The target is a YCII-related domain-containing protein.

Target sequence: MQFMLLAYDGTDEGALDRRLAAREAHIALGDKLVAEGHMLFGTAILDANERMIGSMIVLEYPSRAELDAWLKIEPYVVQDVWKTIEVKTVRVGPSFVGLHK

Starting minibinder: SIERFREDWPGFPPSAQRRLNKVVDIVRDGIAGGDAEDLIIIALIAVTAVKFIMKKATPEERRKLERFLEYLERQLAEAREERLRAALQ

Modelled complex:
Amino acid sequence: MQFMLLAYDGTDEGALDRRLAAREAHIALGDKLVAEGHMLFGTAILDANERMIGSMIVLEYPSRAELDAWLKIEPYVVQDVWKTIEVKTVRVGPSFVGLHK
Amino acid sequence: SIERFREDWPGFPPSAQRRLNKVVDIVRDGIAGGDAEDLIIIALIAVTAVKFIMKKATPEERRKLERFLEYLERQLAEAREERLRAALQ
Repeated sequence: MQFMLLAYDGTDEGALDRRLAAREAHIALGDKLVAEGHMLFGTAILDANERMIGSMIVLEYPSRAELDAWLKIEPYVVQDVWKTIEVKTVRVGPSFVGLHK
Repeated sequence: SIERFREDWPGFPPSAQRRLNKVVDIVRDGIAGGDAEDLIIIALIAVTAVKFIMKKATPEERRKLERFLEYLERQLAEAREERLRAALQ
């Protein structure tokens, strides 16, 4: 099953500091999930001034429960970087199947 | 038990208490899961989170966090040993 995660950072004064502190662990976990075929695509969402305000990530897991298990350990969740999270079930379009090696 | 560390969080800022309780939750569940590779990853995430909180901690908060960090580092070391042992068998 494929999922789109749409998440937005907190707007408090410490939010950017928490994102920067968690970023290395977030990328390290992401690299592992890309290699295992679980993370298909990841982006930072930008505002009009190109500041990072959130994330959009496409993932593949056998079930929502396995996605939720990943989300619990996600460094941006653990360190309160993402304040809102929305998950949608999706299907990657046929032109993009196999794009991730 | 890792659950006893929750007794140390009163007195911390509310946001720090929330994050520290999340760390307890994921490490507890990682230990119960029994997979050494998963626990290595979880423990590394946990150590990173605790070290960030320690940067702005009071001396009293730092002492409590150092004890928790020592526990987490021990879990990481034990999980790494288990992975090595499994790979050699």

All structures and binding effects described here are predicted by computation; none has been measured.

## Mutant 1

Problem: I need a binder at least as good as the starting design. Does Arg19Ile clear that bar?

Solution: Yes, its predicted binding is far better. On binder helix 2, Arg19 lies against target Gln79 and Asp80, whereas isoleucine touches only Gln79. A compact hydrophobic side chain may pack here at less cost than a long, flexible, charged one. This mutant becomes the parent.

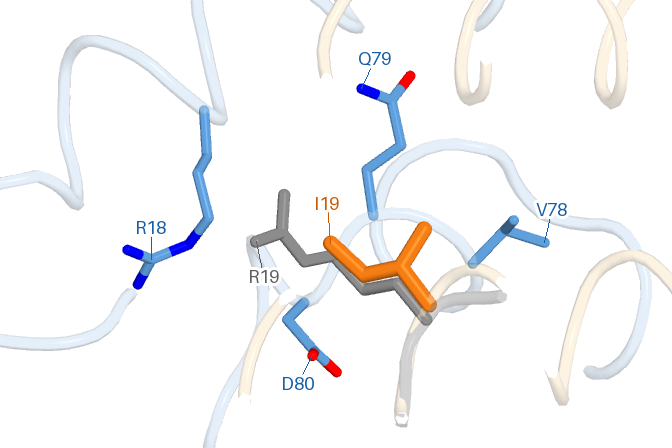
Arg19Ile, with the old side chain gray, the new one orange, and target Arg18, Val78, Gln79 and Asp80 blue. The close-ups each come from a single predicted structure, whose polar contacts are dashed; the text counts only contacts that most of the models share.

## Mutant 2

Problem: Characterise the binding outcome of Ile26Gln/Ile42Ser.

Solution: Predicted binding is severely impaired. In the parent, both isoleucines rest against target Ile73. The mutant cannot be placed reliably, so its contacts are unknown, but two polar replacements plausibly take away that residue's hydrophobic cover.

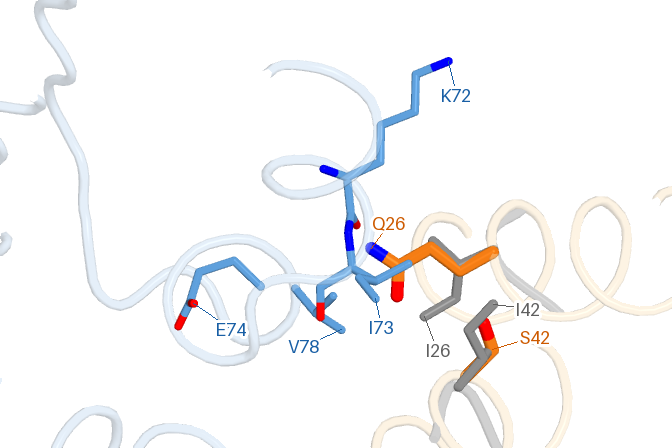
Ile26Gln/Ile42Ser laid onto the parent's pose, beside target Lys72, Ile73, Glu74 and Val78.

## Mutant 3

Problem: Does Lys22Gly bring about stronger binding than the parent's?

Solution: No, modelled binding weakens sharply. Binder Lys22 hydrogen-bonds to the target's Val77 backbone, lies along Val78 and forms a salt bridge with Asp80. The mutant's pose is uncertain, but glycine has no side chain to do these jobs and may also loosen the helix.

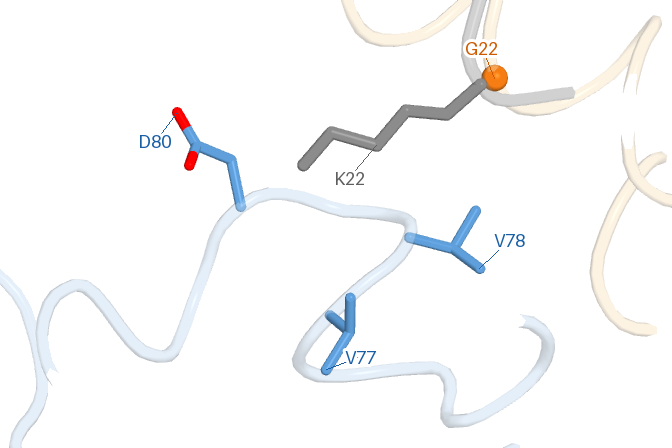
Lys22Gly beside target Val77, Val78 and Asp80.

## Mutant 4

Problem: How does Arg18Phe/Ile41Glu affect the thermodynamic favourability of binding?

Solution: It is predicted to fall steeply. Binder Phe18 touches target Asp80 but cannot keep arginine's salt bridge, and binder Lys22 loses its bridge to Asp80 too. On helix 3, Glu41 keeps isoleucine's contact with target Lys32 and adds a salt bridge. That new pair apparently cannot compensate, though either substitution could be responsible.

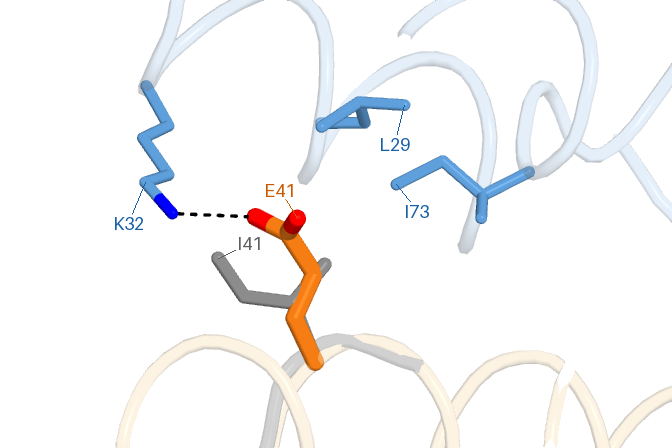
Ile41Glu beside target Leu29, Lys32 and Ile73.

## Mutant 5

Problem: Would Ser15Glu/Thr48Ser/Glu70Ala be preferred over the parent for engaging the target?

Solution: No, the parent is expected to bind better. Binder position 15 grazes target Asp80 either way, and position 70 makes no lasting contact. Where Thr48 only brushes the target, Ser48 hydrogen-bonds to its Gln79 and Ala21 backbone. These contacts do not explain the loss, although new hydrogen bonds need not repay the cost of displacing water.

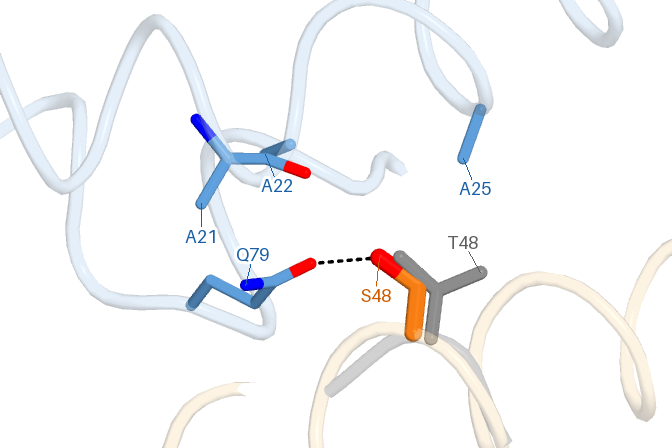
Thr48Ser beside target Ala21, Ala22, Ala25 and Gln79.

## Mutant 6

Problem: I need to match or beat the parent. Does Ile41Tyr manage that?

Solution: No, its predicted binding falls short. Tyrosine keeps the contact with target Lys32 and also reaches Leu29. Touching more does not guarantee a better fit, and the large ring or its hydroxyl may be awkward here.

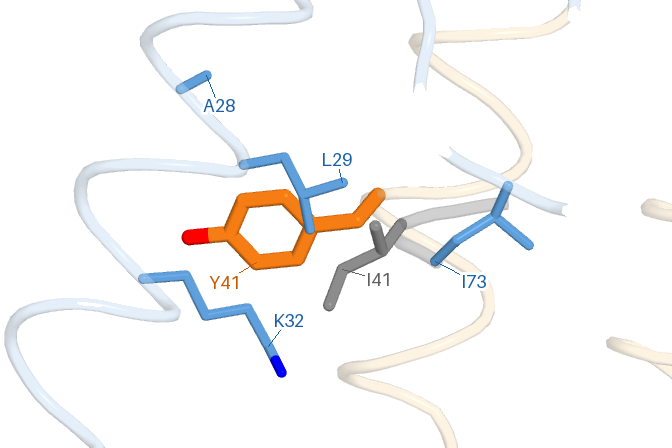
Ile41Tyr beside target Ala28, Leu29, Lys32 and Ile73.

## Mutant 7

Problem: Characterise the effect of Lys22Arg/Phe52Tyr on binding.

Solution: Computed binding improves. Binder Arg22 keeps lysine's contacts and adds a hydrogen bond to the target's Val78 backbone, as suits its branched array of donors. Tyr52 still lies against target Arg18 and Ala21, and now hydrogen-bonds to Asp17. Elsewhere, binder Asp38 pairs with target Lys32, and binder Ile41 reaches target Ala28 and Leu29. Neither substitution can be credited alone, and both pass into the new parent.

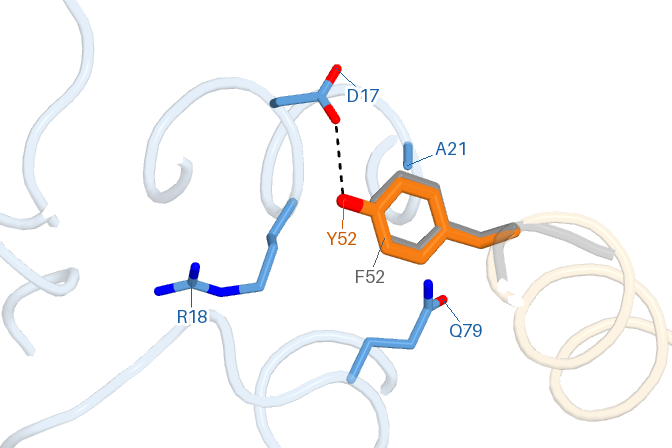
Phe52Tyr beside target Asp17, Arg18, Ala21 and Gln79.

## Mutant 8

Problem: What does Asp8Gly/Pro13Ser/Thr48Ser do to the favourability of binding?

Solution: It goes down in the prediction. Binder Thr48 now sits against target Ala25, which serine merely skims, and binder Tyr52 loses its hydrogen bond to target Asp17. A second setback involving Thr48Ser suggests that threonine's methyl group matters. However, the substitutions at 8 and 13, though without stable target contacts, could affect the fold.

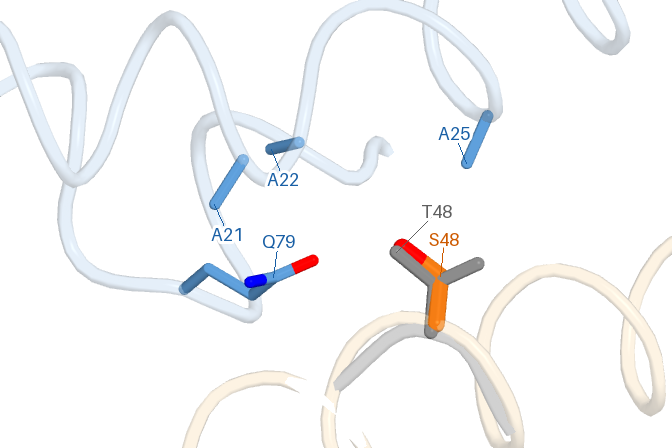
Thr48Ser near target Ala21, Ala22, Ala25 and Gln79.

## Mutant 9

Problem: Does Ile19Val/Asp38Glu/Tyr52Ile strengthen binding?

Solution: No, predicted binding is much weaker. Val19 still meets target Gln79, but Glu38 loses aspartate's salt bridge to target Lys32. Ile52 retains target Ala21 while giving up Asp17 and Arg18, and binder Ile41 slips off target Ala28. The losses probably add up, and keeping a charge evidently need not keep its pairing.

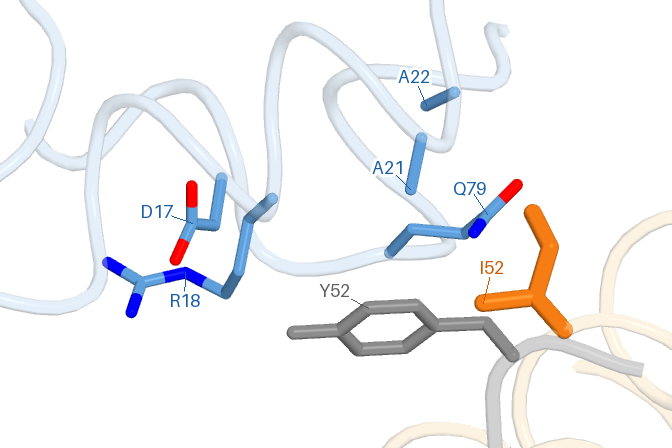
Tyr52Ile beside target Asp17, Arg18 and Ala21.

## Mutant 10

Problem: Would Ser15Glu/Glu37Ala/Val47Thr be a better choice than the parent?

Solution: Yes, it is predicted to bind better and becomes the parent. Before and after, binder positions 15 and 37 only graze target Asp80 and Lys32 respectively, and 47 has no persistent contact. Elsewhere, binder Ile19 and Ile26 gain target Val78, and binder Leu44 gains target Ala25. Binder Ile42 leaves target Ile73, and Tyr52 loses its hydrogen bond to target Asp17. The benefit may come from indirect repacking, with no single substitution identifiable as the cause.

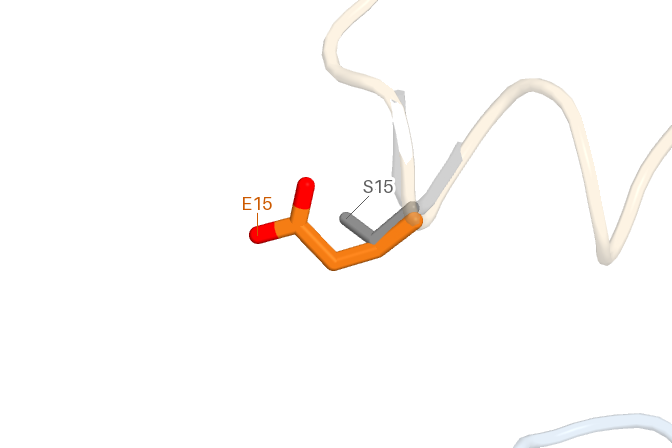
Ser15Glu, with no target residue near enough to be drawn.

## Mutant 11

Problem: I need binding no worse than the parent's. Does Ile41Val/Ile45Val/Thr48Asn qualify?

Solution: No, modelled binding falls far short. Val41 loses target Ala28, and Val45 loses target Ile73 while keeping Pro75. Asn48 stays against target Ala25 and adds hydrogen bonds to Gln79 and the Ala21 backbone. Extra polar contacts seem a poor exchange for hydrophobic packing here.

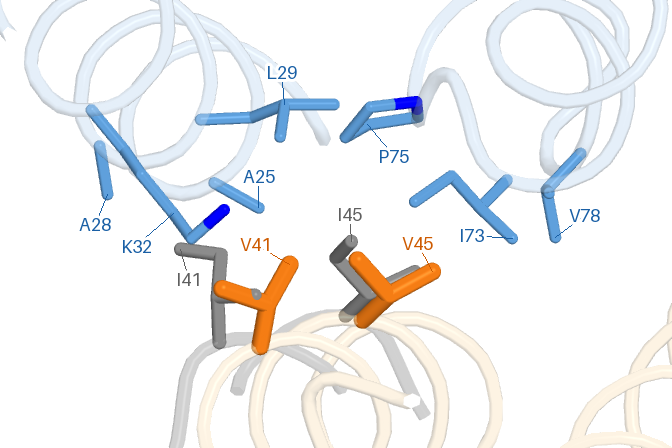
Ile41Val/Ile45Val among target Ala28, Leu29, Lys32, Ile73 and Pro75.

## Mutant 12

Problem: Characterise the binding outcome of Gln17Arg/Ala37Lys/Ile53Val.

Solution: Predicted binding is essentially unchanged, so the parent stays. Binder positions 17 and 53 have no lasting target contact, and 37 only brushes target Lys32 as either alanine or lysine. Such peripheral positions probably leave room for variation.

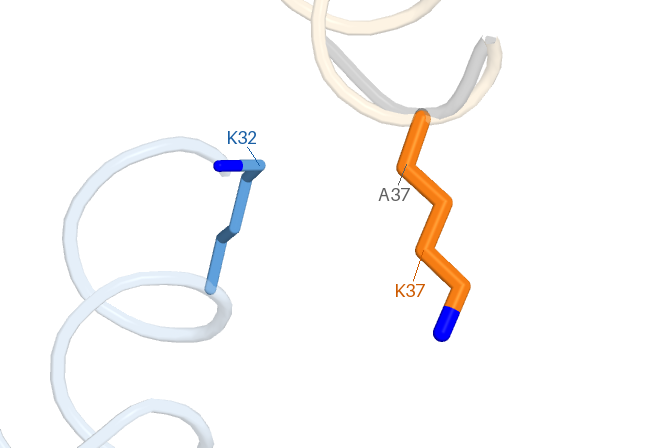
Ala37Lys beside target Lys32.

## Mutant 13

Problem: Does Ile45Met/Ala49Leu/Tyr52Phe produce tighter binding?

Solution: No, computed binding weakens greatly, and no dependable pose emerges. The parent's Ile45 meets target Ile73 and Pro75, its Ala49 meets Gln79, and its Tyr52 meets Ala21. Earlier parents accommodate Phe52, so crowding by the longer side chains at 45 or 49 is the likelier explanation.

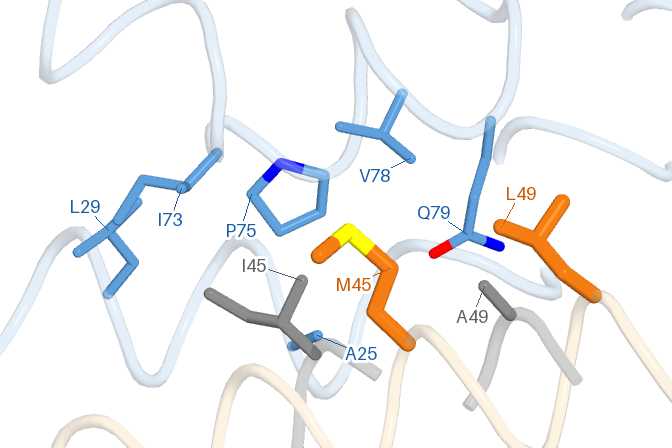
Ile45Met/Ala49Leu near target Ile73, Pro75, Val78 and Gln79.

## Mutant 14

Problem: How is the favourability of binding affected by Ile41Val/Tyr52Trp?

Solution: It is predicted to stay about level, and the parent is kept. Val41 again loses target Ala28, while Trp52 extends from target Ala21 to Asp17 and Arg18. The substitutions may each be harmless, or they may cancel. This hints that mutant 11 suffers from more than Ile41Val.

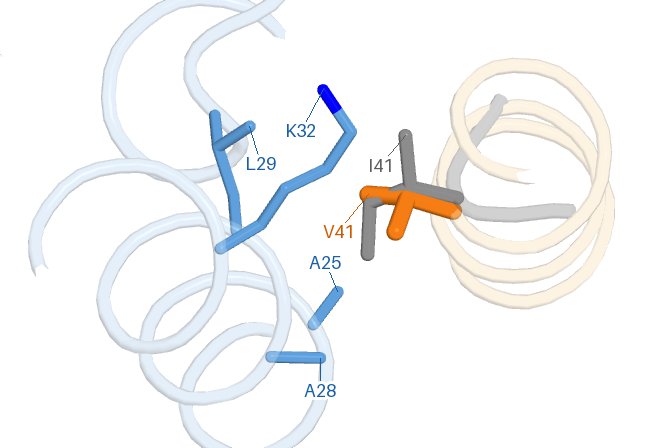
Ile41Val beside target Ala25, Ala28, Leu29 and Lys32.

## Mutant 15

Problem: Would Ile45Tyr be preferred over the parent?

Solution: No, the parent is expected to bind far better. Its Ile45 nestles against target Ile73 and Pro75, whereas the mutant's placement is unresolved. This lone substitution shows that position 45 is sensitive, probably because the site cannot house a bulky ring with a polar tip.

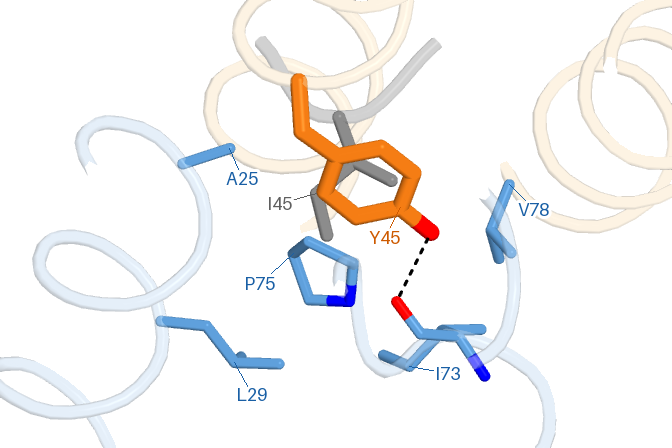
Ile45Tyr near target Leu29, Ile73, Pro75 and Val78.

## Mutant 16

Problem: I need a binder that at least equals the parent. Does Ile26Met/Ile41Pro meet that standard?

Solution: No, its predicted binding is far poorer. Met26 keeps target Ile73 but loses Val78, and Pro41 keeps target Lys32 but loses Ala28 and Leu29. Proline may also distort helix 3. Binder Asp38 moves clear of like-charged target Glu36, but binder Arg18 approaches like-charged target Lys83. New packing by binder Asp38 and Tyr52 apparently cannot make up the difference.

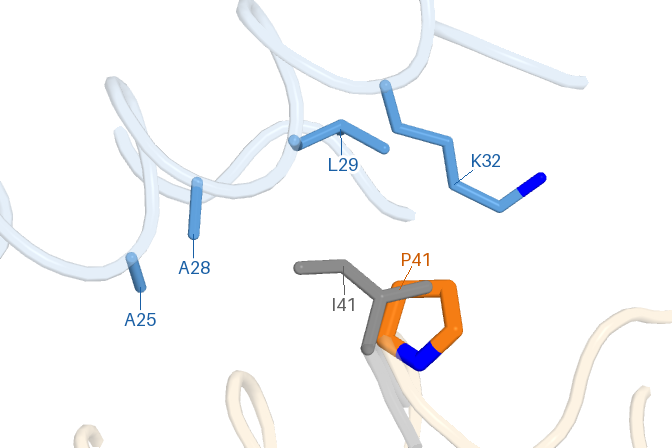
Ile41Pro beside target Ala25, Ala28, Leu29 and Lys32.

## What the target wants

The best design is mutant 10, which carries Ser15Glu/Arg19Ile/Lys22Arg/Glu37Ala/Val47Thr/Phe52Tyr and is predicted to bind far better than the start.

Final sequence: SIERFREDWPGFPPEAQRILNRVVDIVRDGIAGGDAADLIIIALIATTAVKYIMKKATPEERRKLERFLEYLERQLAEAREERLRAALQ

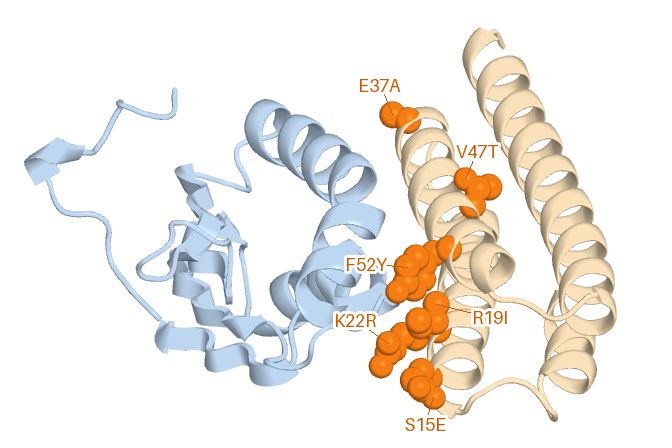
The final complex, with the target pale blue, the binder pale orange and side chains that differ from the start as orange spheres.

The predictions favour medium-sized aliphatic side chains across binder helices 2 and 3. Ile19 and Ile26 share target Val78, Ile26 and Ile45 share target Ile73, and Ile45 also covers target Pro75. Ile41 and Leu44 lie along the target helix from Ala25 to Lys32. Only Arg19Ile is shown to help on its own.

Around this patch, the favoured designs complement the target's charges. Binder Arg18 and Arg22 pair with target Asp80, Arg22 also bonds to the neighbouring target backbone, and Asp38 pairs with target Lys32. These designs keep threonine at 48, a small alanine at 49 and an aromatic ring at 52, though that evidence comes from combined substitutions.

The predictions argue against stripping the side chain from 22 or placing tyrosine at 41 or 45. Less directly, they discourage polar residues facing target Ile73, proline within helix 3, and trading snug hydrophobic contact for extra hydrogen bonds.